# A nanobody against a Spirochaetota beta-hydroxyacyl-ACP dehydratase

A tryptophan on a short helix is the landmark of this site on beta-hydroxyacyl-ACP dehydratase, a fatty acid synthesis enzyme, here from an unclassified Spirochaetota bacterium. Nearby lie a longer, isoleucine-bearing helix and a beta strand. The binder is a 114-residue nanobody (VHH). All structures are modelled, so read every binding effect as a prediction rather than a measurement.

Target sequence: MNELWHFLKNLTETDAHGISAETRLETGSLWFDGHFPGSPILPGIAQIAIVSDVLKEHAKRNSRDIAISGISRVRFRQFVRPGDTLQVTVTPDKHDPSVYKFRVLCNGQIACNGLMATAPRTRS

Starting nanobody: QVQLVESGGGLVQAGGSLRLSCAASGSISSARGLGWYRQAPGKQRELVAAILGDNPKDYADSVKGRFTLSRDNAKNTVYLQMNSLKPEDTAVYYCNVLLRRNYWGQGTQVTVSS

A model of the two together, with the target as the first chain:
Amino acid sequence: MNELWHFLKNLTETDAHGISAETRLETGSLWFDGHFPGSPILPGIAQIAIVSDVLKEHAKRNSRDIAISGISRVRFRQFVRPGDTLQVTVTPDKHDPSVYKFRVLCNGQIACNGLMATAPRTRS
Amino acid sequence: QVQLVESGGGLVQAGGSLRLSCAASGSISSARGLGWYRQAPGKQRELVAAILGDNPKDYADSVKGRFTLSRDNAKNTVYLQMNSLKPEDTAVYYCNVLLRRNYWGQGTQVTVSS
């Protein structure tokens, strides 16, 4: 329980350029602590961190080491609760492939969306 | 176990500035994310400003250009510089640090009078 914050499953390329992955939020996850008593809701920063992990894991599987160089236009559309399954999709921008449009779906509906920029990690 | 203590809130006239500090009792250098949330009366808590672990920052549209989020890992402290304050910025401001678990401060009141 306290040892794990999430696992990505089914990380795949959905078309020539899209990336999809999913994760289930365990009911005992400490990422719900203090937010809020009696009504556990996943904090927005945790959702952004999960998107970051999708991009980094995909890069790692392709022998790349990346950093997140920017986030922008992030919007939260609905609450995410313990036991929910999140589907994360990221699609590169057609004009700048280092920038990704991301969507976090909670049970088929948008919970979070925005832009995430990547860059090669310079020290690696 | 990390504890977060916010300070720097208070009453300020519109157009004024405040600097919020959030002192952590442990290291924040490995945080997955950190930032500030706020909750106005009768509203849900909203994200104001966030740093993701590789130092990208994002801000709510309503505060862009007026608020600056920063951190000092040597002091285990997160800051929110709030300039050109407006009455609609009135809220309780909460520090949040995401490590292996989610940590919250107790909140500091910011009140902006017209």
């Amino acid at each position: 329980m306290n040892e794990l914050w999430h696992f990505l499953k089914n990380l795949t390329e959905t078309d020539a350029h899209g990336i999809s992955a999913e994760t289930r939020l365990e009911t005992g996850s400490l990422w719900f602590d203090g937010h809020f008593p009696g009504s556990p809701i996943l904090p927005g920063i945790a959702q952004i961190a999960i998107v970051s992990d999708v991009l980094k894991e995909h890069a790692k599987r392709n022998s790349r080491d990346i950093a997140i160089s920017g986030i922008s236009r992030v919007r939260f559309r609905q609450f995410v609760r313990p036991g929910d399954t999140l589907q994360v999709t990221v699609t590169p921008d057609k004009h700048d492939p280092s920038v990704y449009k991301f969507r976090v779906l909670c049970n088929g509906q948008i919970a979070c969306n925005g832009l995430m920029a990547t860059a090669p990690r310079t020290r690696s | 176990q990390v504890q977060l203590v916010e300070s720097g809130g208070g009453l300020v006239q519109a157009g004024g500035s405040l600097r919020l500090s959030c002192a952590a009792s442990g290291s924040i250098s490995s945080a997955r994310g950190l930032g500030w949330y706020r909750q106005a009366p009768g509203k849900q808590r909203e994200l104001v400003a966030a740093i993701l672990g590789d130092n990208p920052k994002d801000y709510a549209d309503s505060v862009k250009g007026r608020f600056t989020l920063s951190r000092d890992n040597a002091k285990n402290t997160v800051y929110l510089q709030m300039n050109s304050l407006k009455p609609e910025d009135t809220a309780v401001y909460y520090c949040n640090v995401l490590l292996r678990r989610n940590y919250w401060g107790q909140g500091t009141q910011v009140t902006v009078s017209s």

Numbering runs sequentially along each chain and follows no antibody scheme. Substitutions are always in the binder, and each mutant is built on and compared with the reference, the best design up to that point.

## The CDR3 and CDR2 contacts

Under the R101G substitution, interaction with the target is predicted to be disfavoured. In the reference, Arg101 of CDR3 rests against the target's Leu30 and forms a salt bridge with its Asp33. Glycine can do neither and also loosens the backbone. The mutant has no reliable docked structure, so these losses are only a likely explanation. Arg101 stays.

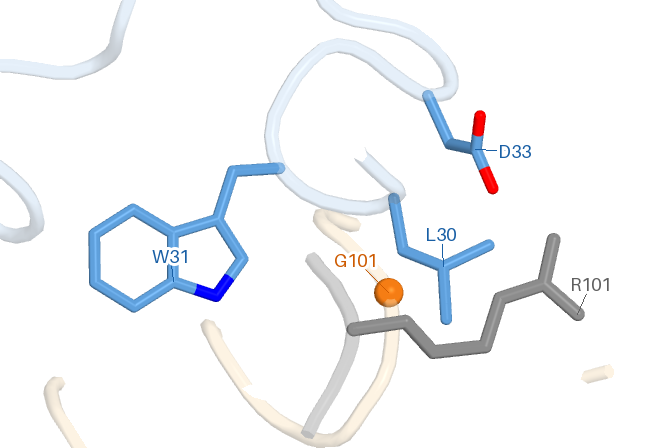
R101G beside target Leu30, Trp31 and Asp33, with the old side chain in gray, the new one in orange and target residues in blue. The close-ups each come from a single predicted structure, whose polar contacts are dashed; the description keeps to bonds found in a majority of the models.

Incorporating L52E+D54R is expected to reduce affinity sharply. In CDR2, Leu52 lies against the target's Ile48 and Ile71. The binder's Asp54 pairs with target Lys56 and Arg121, touches Ala67 and hydrogen-bonds to the Ile68 backbone. The mutant cannot be placed with confidence. It plausibly brings a carboxylate into a greasy patch and a positive charge up to other positive charges, though either could be the main problem. Neither is kept.

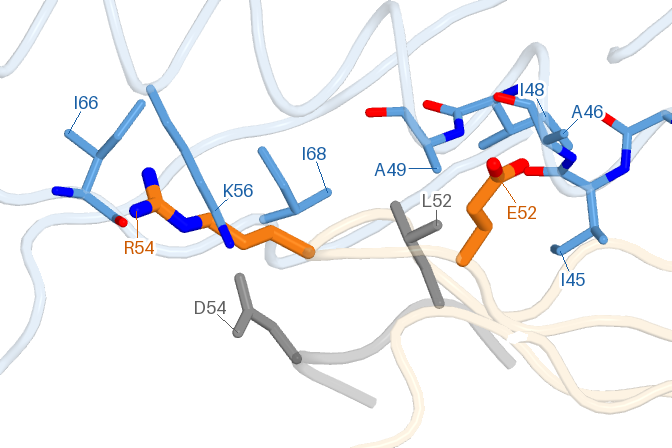
L52E+D54R laid onto the earlier design's pose, with target Ile45, Ile48, Ala49, Lys56 and Ile68 among the residues drawn.

With I51V+P56I, predicted affinity for the target worsens. Both positions are in CDR2, where Ile51 only grazes target Ile45 and Pro56 sits on the target strand at Ile68 and Gly70. A branched isoleucine may fit poorly so close to that backbone, while valine may alter the nanobody's own packing. No dependable pose separates these possibilities, and the reference stands.

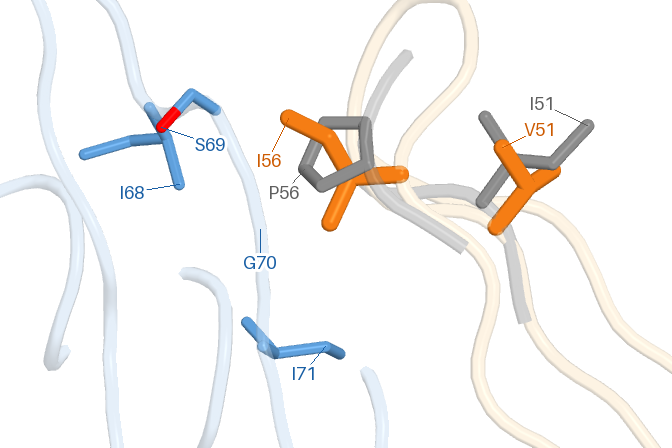
I51V+P56I near target Ile68, Ser69, Gly70 and Ile71.

## Around Trp31 and along the strand

N102M renders the binder neither more nor less potent in the prediction. Asn102 in CDR3 lies against target Trp31, hydrogen-bonds to the backbone of Trp31 and Asp33, and pairs main chain to main chain with Leu30. Methionine keeps the Leu30 bond and the Trp31 packing, but trades the other hydrogen bonds for nonpolar contact with Pro43 and Ile45. Elsewhere, binder Pro56 reaches target Ser69 and binder Asp54 loses its bridge to Lys56. The gains and losses appear to cancel, and Asn102 remains.

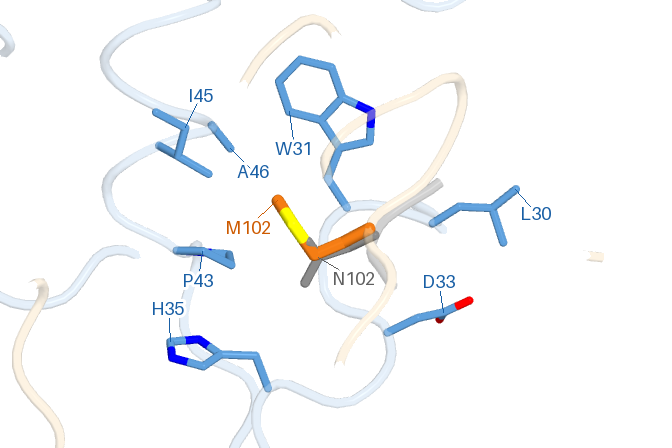
N102M among target Leu30, Trp31, Asp33, Pro43 and Ile45.

D54G+D58E is probably a much worse binder, as modelled. Glycine removes the CDR2 carboxylate that faces target Lys56 and Arg121, and glutamate lengthens a side chain that lies on target Ile71. The lost charge pairing is a reasonable suspect, but the complex is too uncertain to divide the blame. Both aspartates stay.

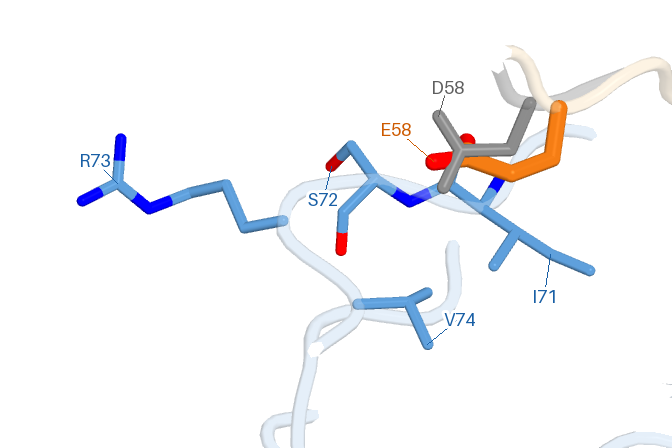
The D58E substitution beside target Ile71, Ser72, Arg73 and Val74.

Under P56S+R101I, interaction with the target is predicted to be strongly disfavoured. Serine replaces the ring that rests on target Ile68 and Gly70 with a small polar group. Isoleucine might still touch target Leu30 but cannot pair with Asp33. No trustworthy pose emerges, and the pair is dropped. The result agrees with R101G in suggesting that the arginine is useful, although serine may contribute to the loss.

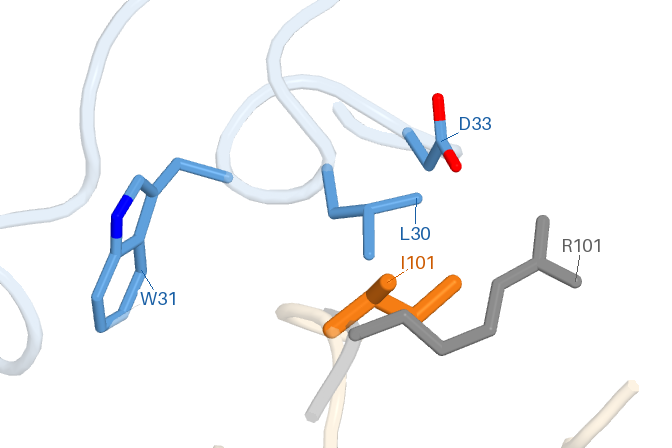
The R101I substitution next to target Leu30, Trp31 and Asp33.

Incorporating G33Y+L99V is expected to cut affinity severely. Gly33 in CDR1 just brushes target Ile45, and Leu99 in CDR3 hydrogen-bonds through its backbone to target Trp31. There may be no room for an aromatic ring in place of glycine, and a beta-branched valine could distort CDR3. Both ideas are conjecture, since the mutant finds no convincing position on the target. The reference is unchanged.

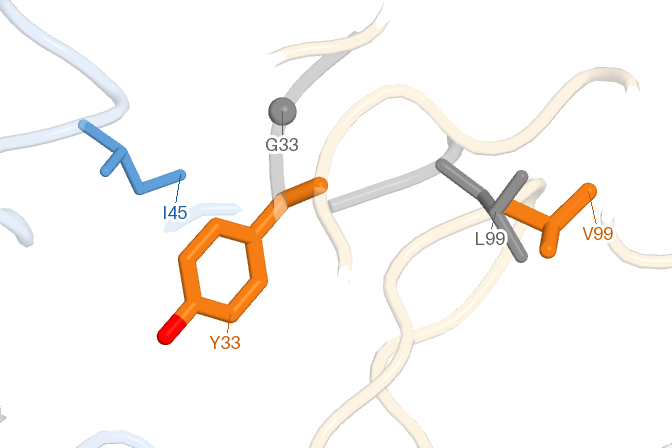
G33Y+L99V with target Ile45.

With P56A+N102T, predicted affinity improves. Ala56 contacts the target's Gly70 and Ile71, where proline contacted Ile68 and Gly70. Thr102 keeps the main-chain bond to target Leu30 and packs against Trp31 and Asp33, without asparagine's hydrogen bonds to their backbone.

The binder's Asp58 now hydrogen-bonds to the backbone of target Arg73 and Val74, and its Arg32 to that of Ala49, while its Asp54 loses the Lys56 bridge. CDR2 may be settling more favourably along the strand, but neither substitution can be credited alone. This mutant becomes the reference.

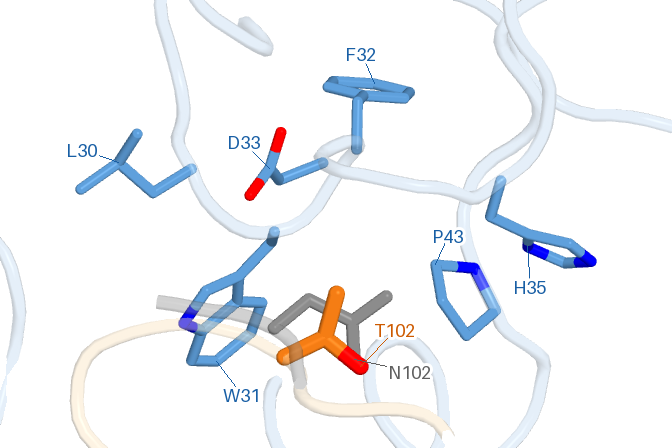
The N102T substitution with target Leu30, Trp31, Phe32, Asp33, His35 and Pro43.

## CDR2 and its neighbours

D58P+N96H renders the binder less potent in the prediction. Asp58 now lies along target Ile71, Ser72 and Val74 and bonds to the backbone at Arg73 and Val74. Proline, which has no polar side chain, touches only Ile48 and Ile71. In CDR3, His96 rests on target Pro43, where asparagine skimmed Pro43 and Ile45.

Binder Ala50 and Leu52 gain contact with target Ile45 and binder Asp54 regains Lys56, but Leu52 leaves target Ala49 and Ile68. The missing backbone hydrogen bonds are a likely cost, and the pair is not kept.

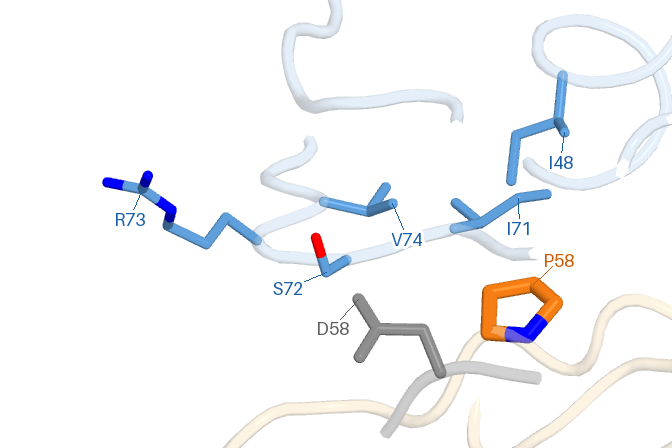
The D58P substitution against target Ile48, Ile71, Ser72, Arg73 and Val74.

A50H+D58E is probably a worse binder, according to the model. His50 in CDR2 packs against target Ile45, which alanine scarcely reached. Glu58 still touches target Ile71 and Val74 but loses Ser72 and the backbone hydrogen bonds, suggesting that aspartate's length matters as well as its charge. Binder Asp54 recovers target Lys56, Ala67 and Ile68, while binder Leu47 and Leu52 lose Phe76 and Ala49, respectively. Histidine's bulk may share the responsibility, and neither substitution is carried forward.

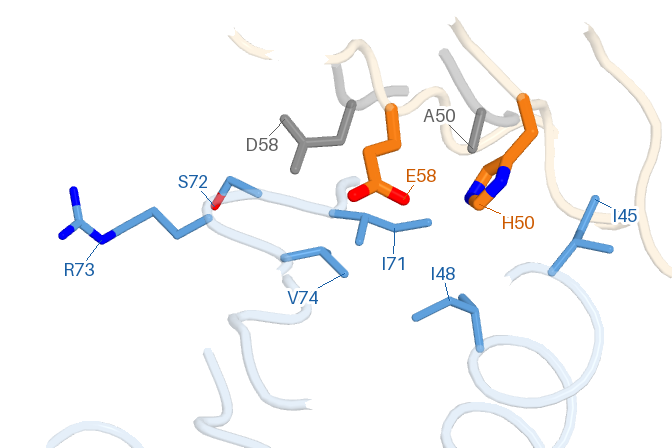
A50H+D58E with target Ile45, Ile48 and Ile71 through Val74.

Under L34M+D54E, interaction with the target is predicted to be favoured. Position 34 in CDR1 only skims target Ile45 as either leucine or methionine. Position 54 has no persistent target contact in the reference or the mutant, though glutamate preserves its negative charge. The visible gain is at binder Thr102, which adds hydrogen bonds to the backbone of target Trp31 and Asp33 and touches Pro43. The substituted residues' own contacts do not explain the improvement. Both enter the reference.

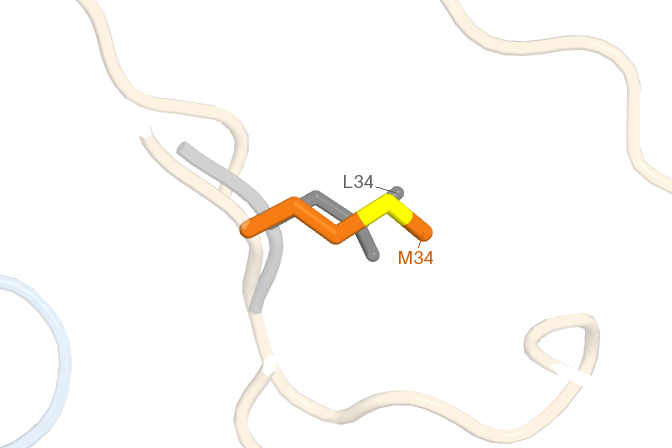
The L34M substitution, with no target residue close enough to be drawn.

## The Ile45 helix and the adjoining strand

Incorporating N96I is expected to leave affinity about the same. Isoleucine turns this CDR3 position's glancing contact with target Pro43 and Ile45 into real packing, as suits a nonpolar surface. Binder Ala50 and Ala56 also reach target Ile45 and Ile68, respectively. However, binder Leu98 loses Ile45, and binder Arg32 loses its bond to the Ala49 backbone. Contact seems merely to be redistributed, and Asn96 stays.

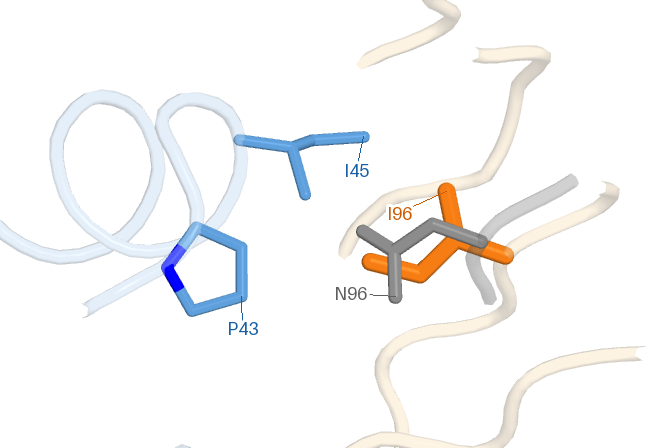
N96I beside target Pro43 and Ile45.

With K57L, predicted affinity worsens greatly. This CDR2 position hardly meets target Ile71, whether as lysine or leucine. Binder Leu52 loses target Met116, while binder Thr102 shows a main-chain bond to Leu30 in the mutant. These small shifts do not account for so large a drop. Lysine may matter to the loop's shape or charge, and it is retained.

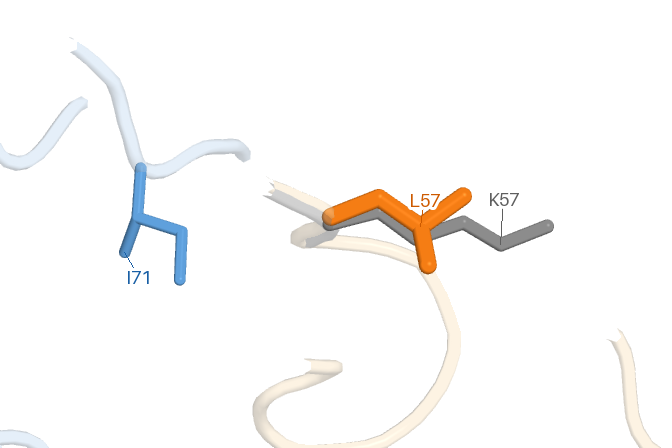
K57L near target Ile71.

L98F renders the binder less potent in the prediction. Leu98 in CDR3 fits among the target's Trp31, Ile45 and Ala46. Phenylalanine touches all of these and adds Ala49, so no lost contact explains the result. The rigid ring may be too large for a space that leucine already fills. Leu98 remains.

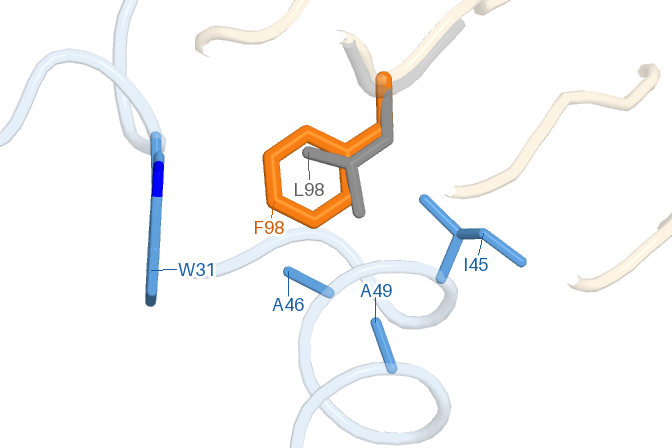
L98F among target Trp31, Ile45, Ala46 and Ala49.

L52T is probably a better binder, as computed. Leu52 in the reference spreads across target Ile48, Ala49, Ile68, Ile71 and Met116, whereas threonine touches only Ile71. The binder's Glu54, however, now forms a salt bridge with target Lys56, rests on Ala67 and hydrogen-bonds to the Ile68 backbone. A smaller, uncharged side chain may let the tip of CDR2 seat itself.

That apparently outweighs the lost packing and some losses elsewhere: binder Arg32 gives up its bond to target Ala49, and binder Arg101 and Thr102 loosen their hold on Asp33. Thr52 joins the reference.

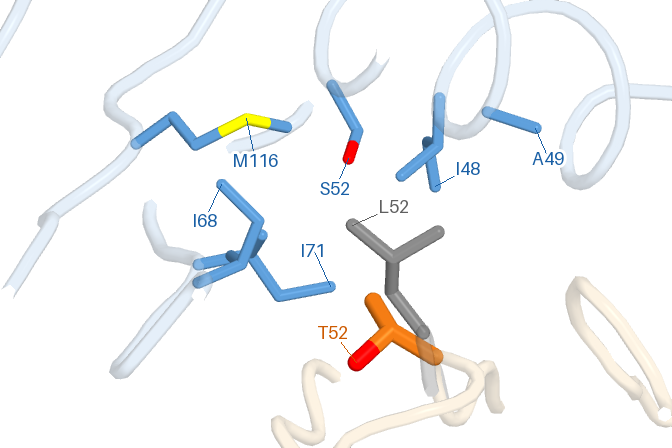
L52T with target Ile48, Ala49, Ser52, Ile68, Ile71 and Met116.

Under G33R+V97I, interaction with the target is predicted to be heavily disfavoured. Gly33 in CDR1 and Val97 in CDR3 each make only marginal contact with target Ile45, and both substitutions add bulk. The mutant yields no credible pose. Tyrosine at position 33 also accompanied a large loss, which hints that space there is tight, although neither replacement is tested alone. The pair is discarded.

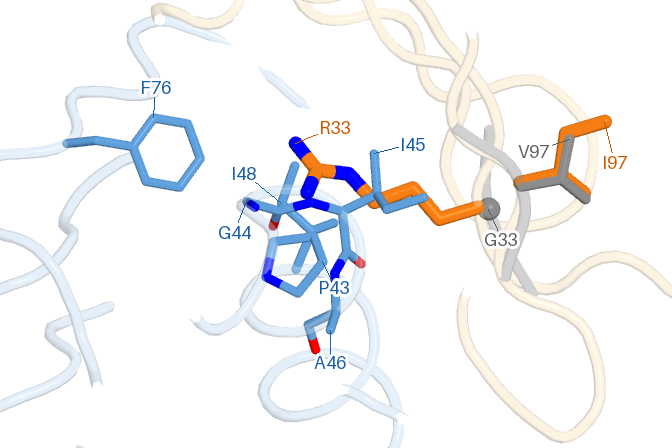
G33R+V97I laid onto the earlier design's pose, with target Pro43, Gly44, Ile45, Ala46, Ile48 and Phe76.

## The interface as a whole

The best design carries L34M+L52T+D54E+P56A+N102T. It is predicted to bind far better than the starting nanobody, and confidence in its modelled interface is moderate.

Final nanobody: QVQLVESGGGLVQAGGSLRLSCAASGSISSARGMGWYRQAPGKQRELVAAITGENAKDYADSVKGRFTLSRDNAKNTVYLQMNSLKPEDTAVYYCNVLLRRTYWGQGTQVTVSS

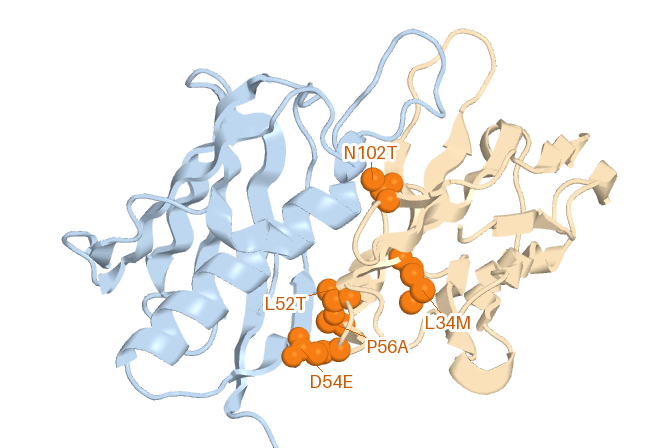
The whole final complex, with the target in pale blue, the binder in pale orange and side chains that differ from the start as orange spheres.

Around the target's Trp31, the predictions favour a leucine-sized hydrophobe at binder position 98 and arginine at 101. Position 102 keeps a main-chain bond to target Leu30 with each side chain tried, and threonine there belongs to an improving pair. Along the target strand, they favour compact, uncharged Thr52 and Ala56, an acid at 54 facing target Lys56 and Arg121, and a short aspartate at 58 for the backbone of target Arg73 and Val74.

The rest of the modelled interface is untested by substitution. Binder Arg32 pairs with target Asp53, binder Asp61 pairs with target Arg75, and binder Tyr37 bonds to the backbone of target Gly44 and Ile45. The binder's Gln44, Arg45, Leu47, Tyr94 and Trp104 together cover target phenylalanines 36, 76 and 79.

The predictions argue against a phenylalanine at binder position 98 and against replacing Lys57 with leucine or Arg101 with glycine. On the weaker evidence of paired substitutions, they also discourage bulk at 33 or 50, a charge at 52, loss of the acid at 54, and proline or glutamate at 58. Extra hydrophobic contact does not by itself raise predicted affinity here, and the favoured side chains appear to be those that leave the polar contacts room to form.